Scientist: This site mixes exposed aromatic and aliphatic side chains with many acidic ones, so a binder must cover a greasy surface while accommodating negative charge. It belongs to a Salinarchaeum response regulator with CheY-like receiver, AAA-type ATPase and DNA-binding domains.

The target sequence, possibly only part of that protein, is: MAPGTRAHVLIVEDRPEIARLYESWLSEDYDVSVSHDGDDAVDTFDQSVDVVVLDRRLPGRPGDEVLQAIRDVSDCSVAMATAVEPDFDILEMGFDEYVVKPLTRGELIGTIERLLARDNYADSLQRYFALVAKRSVLEEHKSSAELDDDRYREFSEQIDDLEADLEHCVDRFEHRDFEALFRSLDDTEEADPILE

The starting 77-residue minibinder is: SPIKDYAKEQIERTREKIEKYRGILTKEEVENFEKKLNEITEDYNRVKGSEDEMLYKKLLMRLLFIWTQIYPIVRVR

Backbone model:
Amino acid sequence: MAPGTRAHVLIVEDRPEIARLYESWLSEDYDVSVSHDGDDAVDTFDQSVDVVVLDRRLPGRPGDEVLQAIRDVSDCSVAMATAVEPDFDILEMGFDEYVVKPLTRGELIGTIERLLARDNYADSLQRYFALVAKRSVLEEHKSSAELDDDRYREFSEQIDDLEADLEHCVDRFEHRDFEALFRSLDDTEEADPILE
Amino acid sequence: SPIKDYAKEQIERTREKIEKYRGILTKEEVENFEKKLNEITEDYNRVKGSEDEMLYKKLLMRLLFIWTQIYPIVRVR
Repeated sequence: MAPGTRAHVLIVEDRPEIARLYESWLSEDYDVSVSHDGDDAVDTFDQSVDVVVLDRRLPGRPGDEVLQAIRDVSDCSVAMATAVEPDFDILEMGFDEYVVKPLTRGELIGTIERLLARDNYADSLQRYFALVAKRSVLEEHKSSAELDDDRYREFSEQIDDLEADLEHCVDRFEHRDFEALFRSLDDTEEADPILE
Repeated sequence: SPIKDYAKEQIERTREKIEKYRGILTKEEVENFEKKLNEITEDYNRVKGSEDEMLYKKLLMRLLFIWTQIYPIVRVR
């Protein structure tokens, strides 16, 4: 997500008073769209949506089916925000967070911030990997004397700065986020044809 | 706590990854990664009585940095 562009949040909530409340809490910092039923949510969803806040109990198409439809076309972040208490059925669901209503303003905003930070963290980690890889290519072809160069030092400083930025974001991540990150690195290592 | 146990697990997985690539990494690179991992292990042992999850998240982050540094080196060799 580019700097200066507001994140787009889709609220899927059938009760208008609740939807308006969430919209009023979020509109200062986010571009907000609202759908009051599952079919409209599927029809309204597009690639501009960064986060979906989704109730499981909806008229028309149920929230569980909306989640599946979104996952068929997108990996965007989805928070389930619902009065339905979690049961074993959630183990097969593809949401990123599950919060039980009623929500406070802080809880809703905190959830969205965590989801957006996690997305930015994954992008930052991939950027970090790319920078370290570029430095490794240079180091393979240059002697230590040749690497005594301001351009190499400045590039290494950029890598250090990104590490510090990544460390500052870590407090927003949960156990399962780390599991996904380590799994992603394992998958990249095994699938990368360059190591052939 | 689950994240504490996970951090311990990832310390051991990181040790295994360094061993997996020992033949490709230089001696200096192995010593550098082992030093970082030993510091993380010492920090884990110092804080493992705590219930503060942030302490373990920071250790997991440092482990992630090791993984992301090893991979690009072995890719070019």

How do they meet?

Colleague: Every structure and outcome here is a computed prediction, plausible but untested by experiment. The binder's third helix lays L60, M61, L64, F65 and W67 across a target surface that includes Y128, L166, V170, F178 and F182. Its first helix adds Y6 and salt bridges to target D186 and E189. Throughout, residues numbered above 77 are the target's, and the rest are the binder's.

Scientist: The first trial pairs L64Y with T68V in the third helix. What happens?

Colleague: Predicted binding is weaker, so the starting design remains the incumbent, our best so far. L64 rests against target F178, L181 and F182. Tyrosine gives up F178 and adds Y121, L125 and L185, while valine at 68 trades Y128 for L125, F129 and L185. Binder L63 also loses F182. Reaching more residues may come at the cost of fit, though neither mutation can be blamed individually.

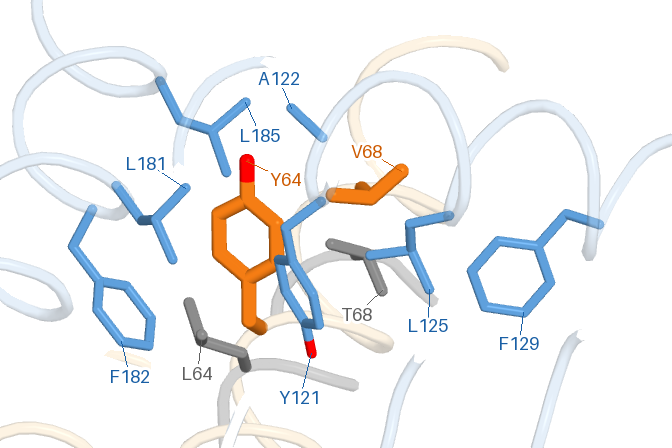
L64Y and T68V near target Y121, L125, F129, F182 and L185, with old side chains gray, new ones orange and target residues blue. Only one of the repeated predictions is pictured each time, with dashes for its possible hydrogen bonds; the description keeps to bonds found in a majority of the models.

Scientist: What about Q10N in the first helix with K57R in the third?

Colleague: That is a large predicted loss, and both are dropped. Asparagine touches target F182 as glutamine does. Arginine keeps lysine's contact with F178 and its hydrogen bond to the F173 backbone, and adds V170. These contacts don't explain the loss.

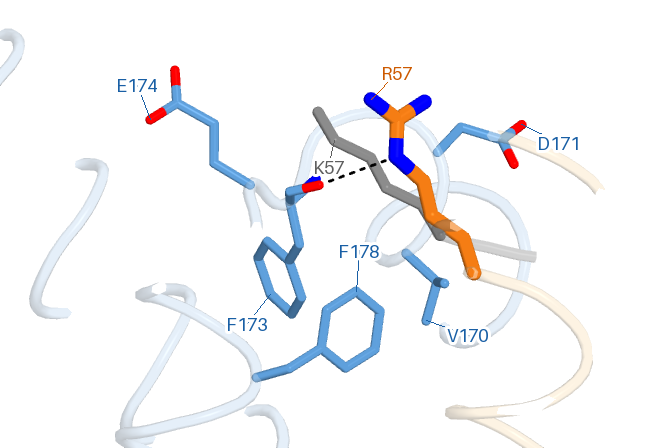
K57R beside target V170, F173 and F178.

Scientist: And Y71F, which removes a hydroxyl from the third helix?

Colleague: Predicted affinity falls, so tyrosine stays. Either ring meets target F129 and E189, but phenylalanine exchanges T188 for L185. The hydroxyl may suit this boundary between hydrophobic surface and polar loop.

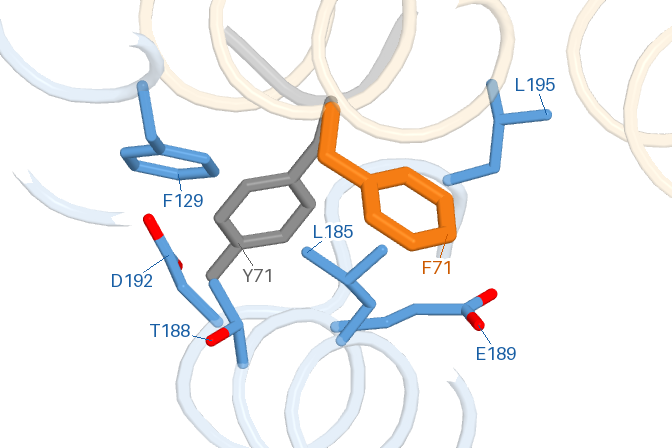
Y71F among target F129, L185, T188 and E189.

Scientist: How does Y6L fare in the first helix?

Colleague: It is predicted to be damaging and is discarded. Tyrosine spans target H175, F178, E179 and F182, whereas leucine reaches only H175 and E179. The smaller side chain probably leaves the phenylalanines less well covered. Farther away, binder R77 loses its salt bridge to E140.

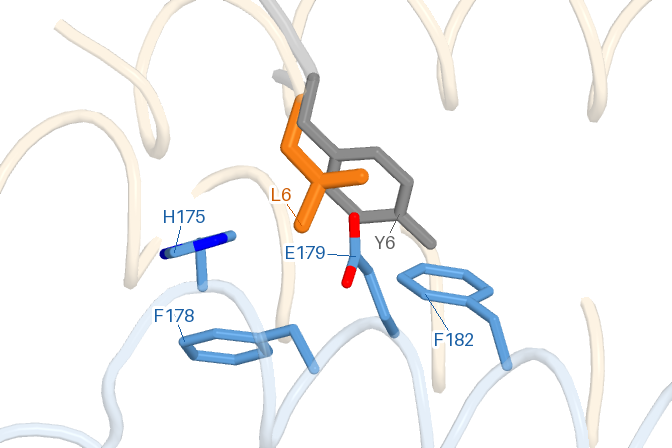
Y6L facing target H175, F178, E179 and F182.

Scientist: What does E28S do in the second helix?

Colleague: It brings a predicted gain and becomes the incumbent. Neither side chain has a steady target contact. Elsewhere, binder M61 gains F173 and an unfavorable approach of E53 to target E174 disappears, although K17 loses its salt bridge to D186. Removing negative charge might help against an acidic target, but any effect appears indirect.

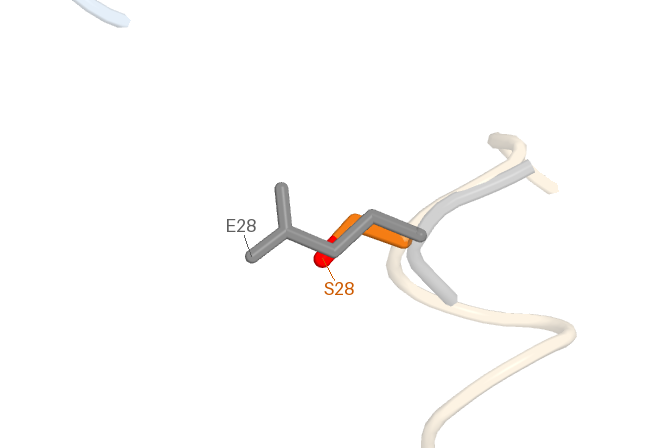
E28S, with the old binder laid onto the new pose and no target residue close enough to draw.

Scientist: On that background, what does K57R do alone?

Colleague: Predicted binding is much weaker, so lysine is retained. Both residues bond to the target's F173 backbone and touch F178, but here arginine lacks lysine's contact with V170. Binder L63, T68 and Q69 also lose packing contacts. The substitution is thus harmful without Q10N, perhaps because the broad guanidinium group alters how the helix sits.

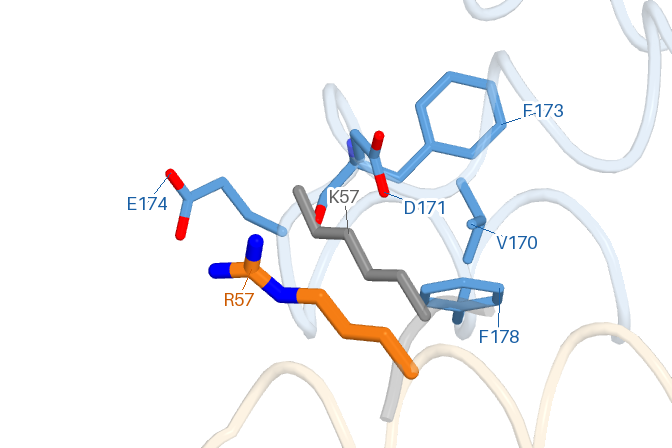
K57R alongside target V170, F173 and F178.

Scientist: Suppose Q10M in the first helix comes with R62A in the third?

Colleague: The pair gives a predicted loss, leaving the incumbent unchanged. Methionine simply keeps glutamine's contact with target F182, while alanine gives up arginine's contact with E167. Losing a positive side chain beside that acid could matter, but this trial doesn't separate the mutations.

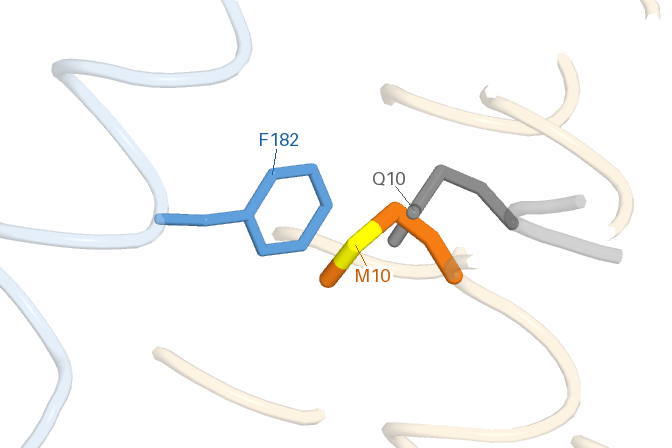
Q10M next to target F182.

Scientist: What follows from K58Y and L60K, both in the third helix?

Colleague: Predicted affinity falls sharply, and neither is kept. In the incumbent, K58 lies against target V170, and L60 against F178 and F182. The mutant cannot be placed reliably, so its contacts are unknown. Putting a charge against aromatic rings and removing one near acids are both plausible costs.

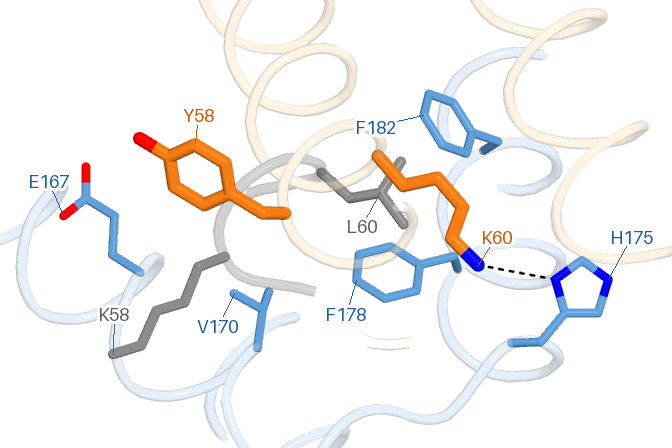
K58Y and L60K with target E167, V170, F178 and F182.

Scientist: How about a shorter side chain at 57, with K57N?

Colleague: It is predicted to be very damaging and is set aside. Asparagine preserves the hydrogen bond to target F173 and the F178 contact, but loses V170. Binder M61 also loses L166, and L63 loses F182. Taken with arginine, this suggests that the backbone bond is insufficient, and that lysine's particular shape and charge matter.

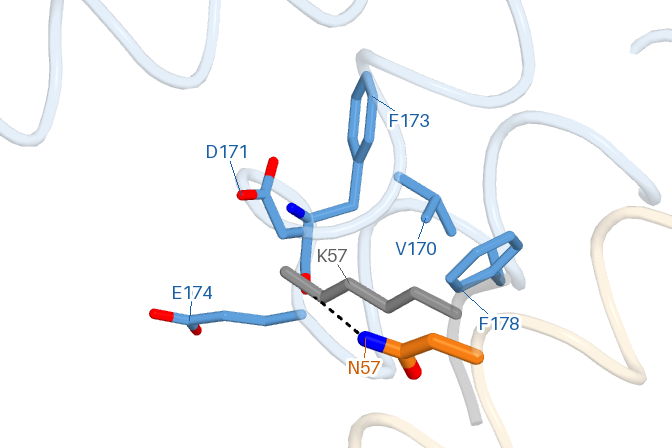
K57N near target V170, F173 and F178.

Scientist: What happens with R75E, toward the end of the third helix?

Colleague: The predicted loss is large, so arginine stays. R75 has no persistent partner, while glutamate just grazes target D187. Binder M61 loses F173, F65 loses E167 and T68 loses Y128, despite some new contacts elsewhere. Repulsion from the acidic target is a reasonable inference.

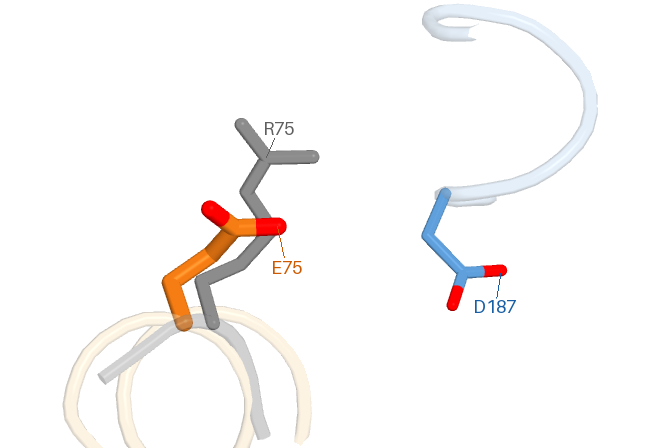
R75E near target D187, with the old binder laid onto the new pose.

Scientist: And P72S, a turn earlier?

Colleague: Predicted binding is far weaker, and the incumbent stands. There, proline contacts target S136, whereas serine only brushes F129. Binder T68 and Q69 both lose interactions with Y128. A small polar side chain probably offers too little to this largely hydrophobic patch.

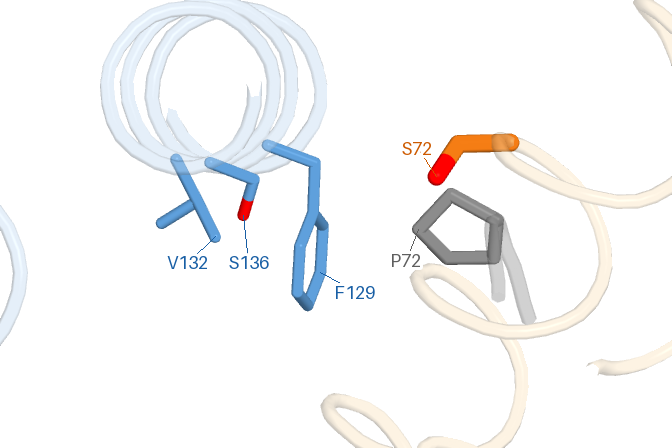
P72S beside target F129, V132 and S136.

Scientist: What does K58L do by itself?

Colleague: It causes a steep fall in predicted affinity and is rejected. Lysine contacts target V170, but the leucine variant has no dependable bound arrangement to compare. Both variants lacking K58 behave this way, suggesting that its charge is useful near target E167 and D171.

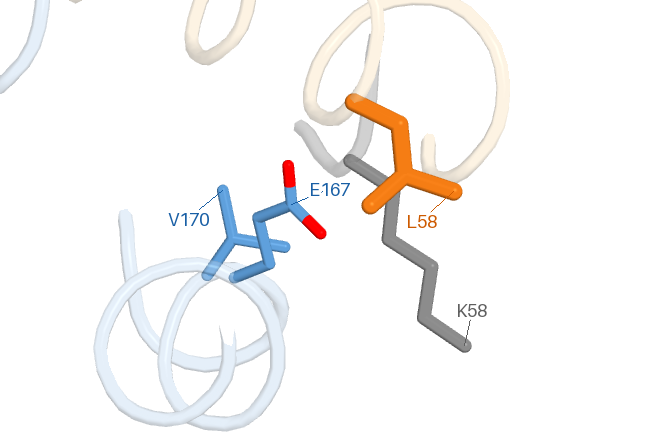
K58L with target E167 and V170.

Scientist: How does M54I fare, early in the third helix?

Colleague: It is predicted to be advantageous and joins E28S in the incumbent. Methionine sits against target V170 and D171, while isoleucine only skims them. The contacts don't account for the gain, though a less flexible side chain might cost less to immobilize.

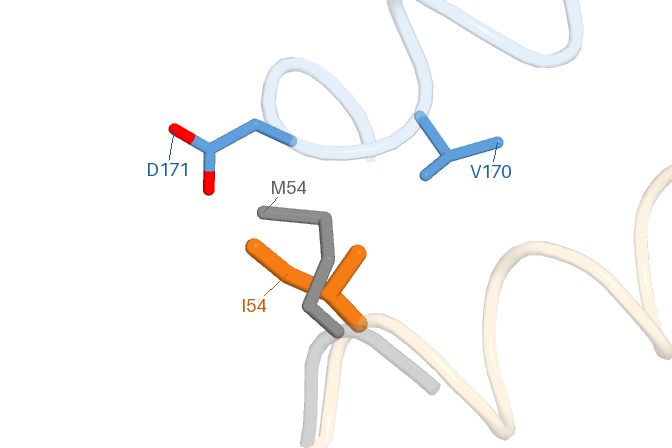
M54I near target V170 and D171.

Scientist: What about L60I together with P72F, along the same helix?

Colleague: Predicted affinity rises, and both are carried forward. Isoleucine keeps leucine's contacts with target F178 and F182. Where proline touches S136, phenylalanine covers F129, V132 and A133, and binder V76 gains S136 and V137. Better hydrophobic coverage would also fit the serine result, but neither mutation is tested alone, so the credit belongs to the pair.

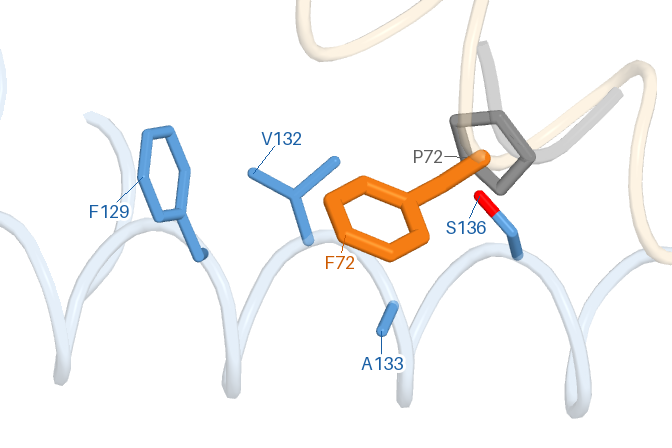
P72F among target F129, V132, A133 and S136.

Scientist: And K57N on this incumbent?

Colleague: Again there is a large predicted loss, so K57 remains. Asparagine hydrogen-bonds to the backbone of target V170, D171 and F173 and still touches F178, but lacks lysine's packing against V170. Binder I54 loses D171, and M61 loses L166 and F173. The added hydrogen bonds apparently cannot replace the lost packing and charge.

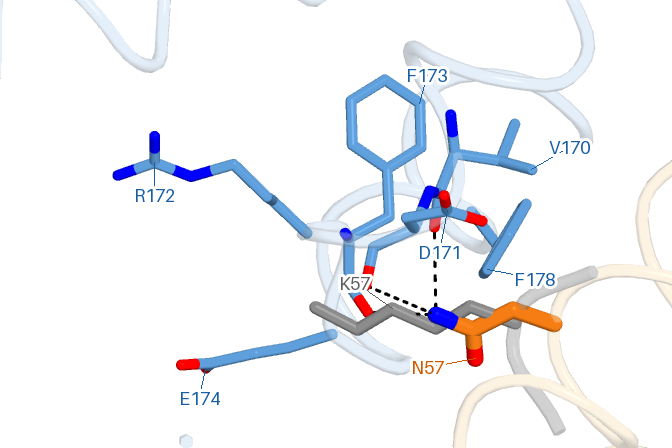
K57N beside target V170, D171, F173 and F178.

Scientist: Which design comes out best overall?

Colleague: The one carrying E28S, M54I, L60I and P72F. Its predicted binding is much stronger than the starting design's, and its interface is modelled with confidence.

Its sequence is: SPIKDYAKEQIERTREKIEKYRGILTKSEVENFEKKLNEITEDYNRVKGSEDEILYKKLIMRLLFIWTQIYFIVRVR

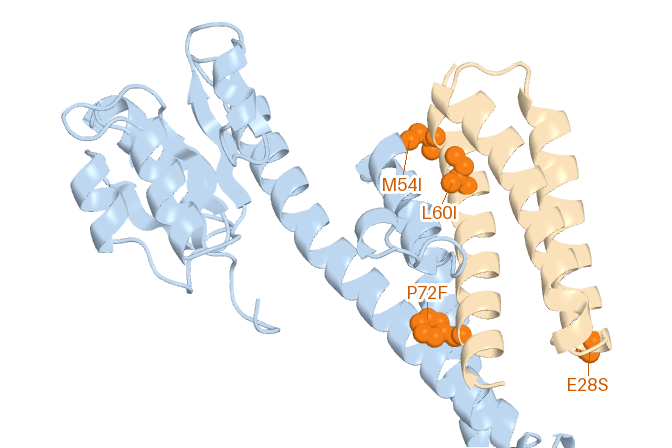
The final complex, with the target pale blue, the binder pale orange and the side chains changed by E28S, M54I, L60I and P72F as orange spheres.

Scientist: So what does this target want from a binder?

Colleague: The predictions favor a long hydrophobic helical face. Binder I60, L64 and W67 cover the region around target F182, helped by an aromatic Y6 from the first helix. M61 and F65 cover the surface around L166, and Q69 hydrogen-bonds to Y128 and E163. Phenylalanine at 72, favored together with isoleucine at 60, extends that face over F129, V132 and A133. At the edges, the predictions favor isoleucine at 54, tyrosine at 71 and especially lysine at 57 and 58, with K57 bonded to the target's F173 backbone.

Positions without steady contacts matter too: serine is preferred to glutamate at 28, and arginine to glutamate at 75. The predictions argue against adding negative charge there, replacing either lysine, shrinking Y6 to leucine or putting serine at 72. They also caution against trusting extra contacts or hydrogen bonds when the surrounding packing is lost.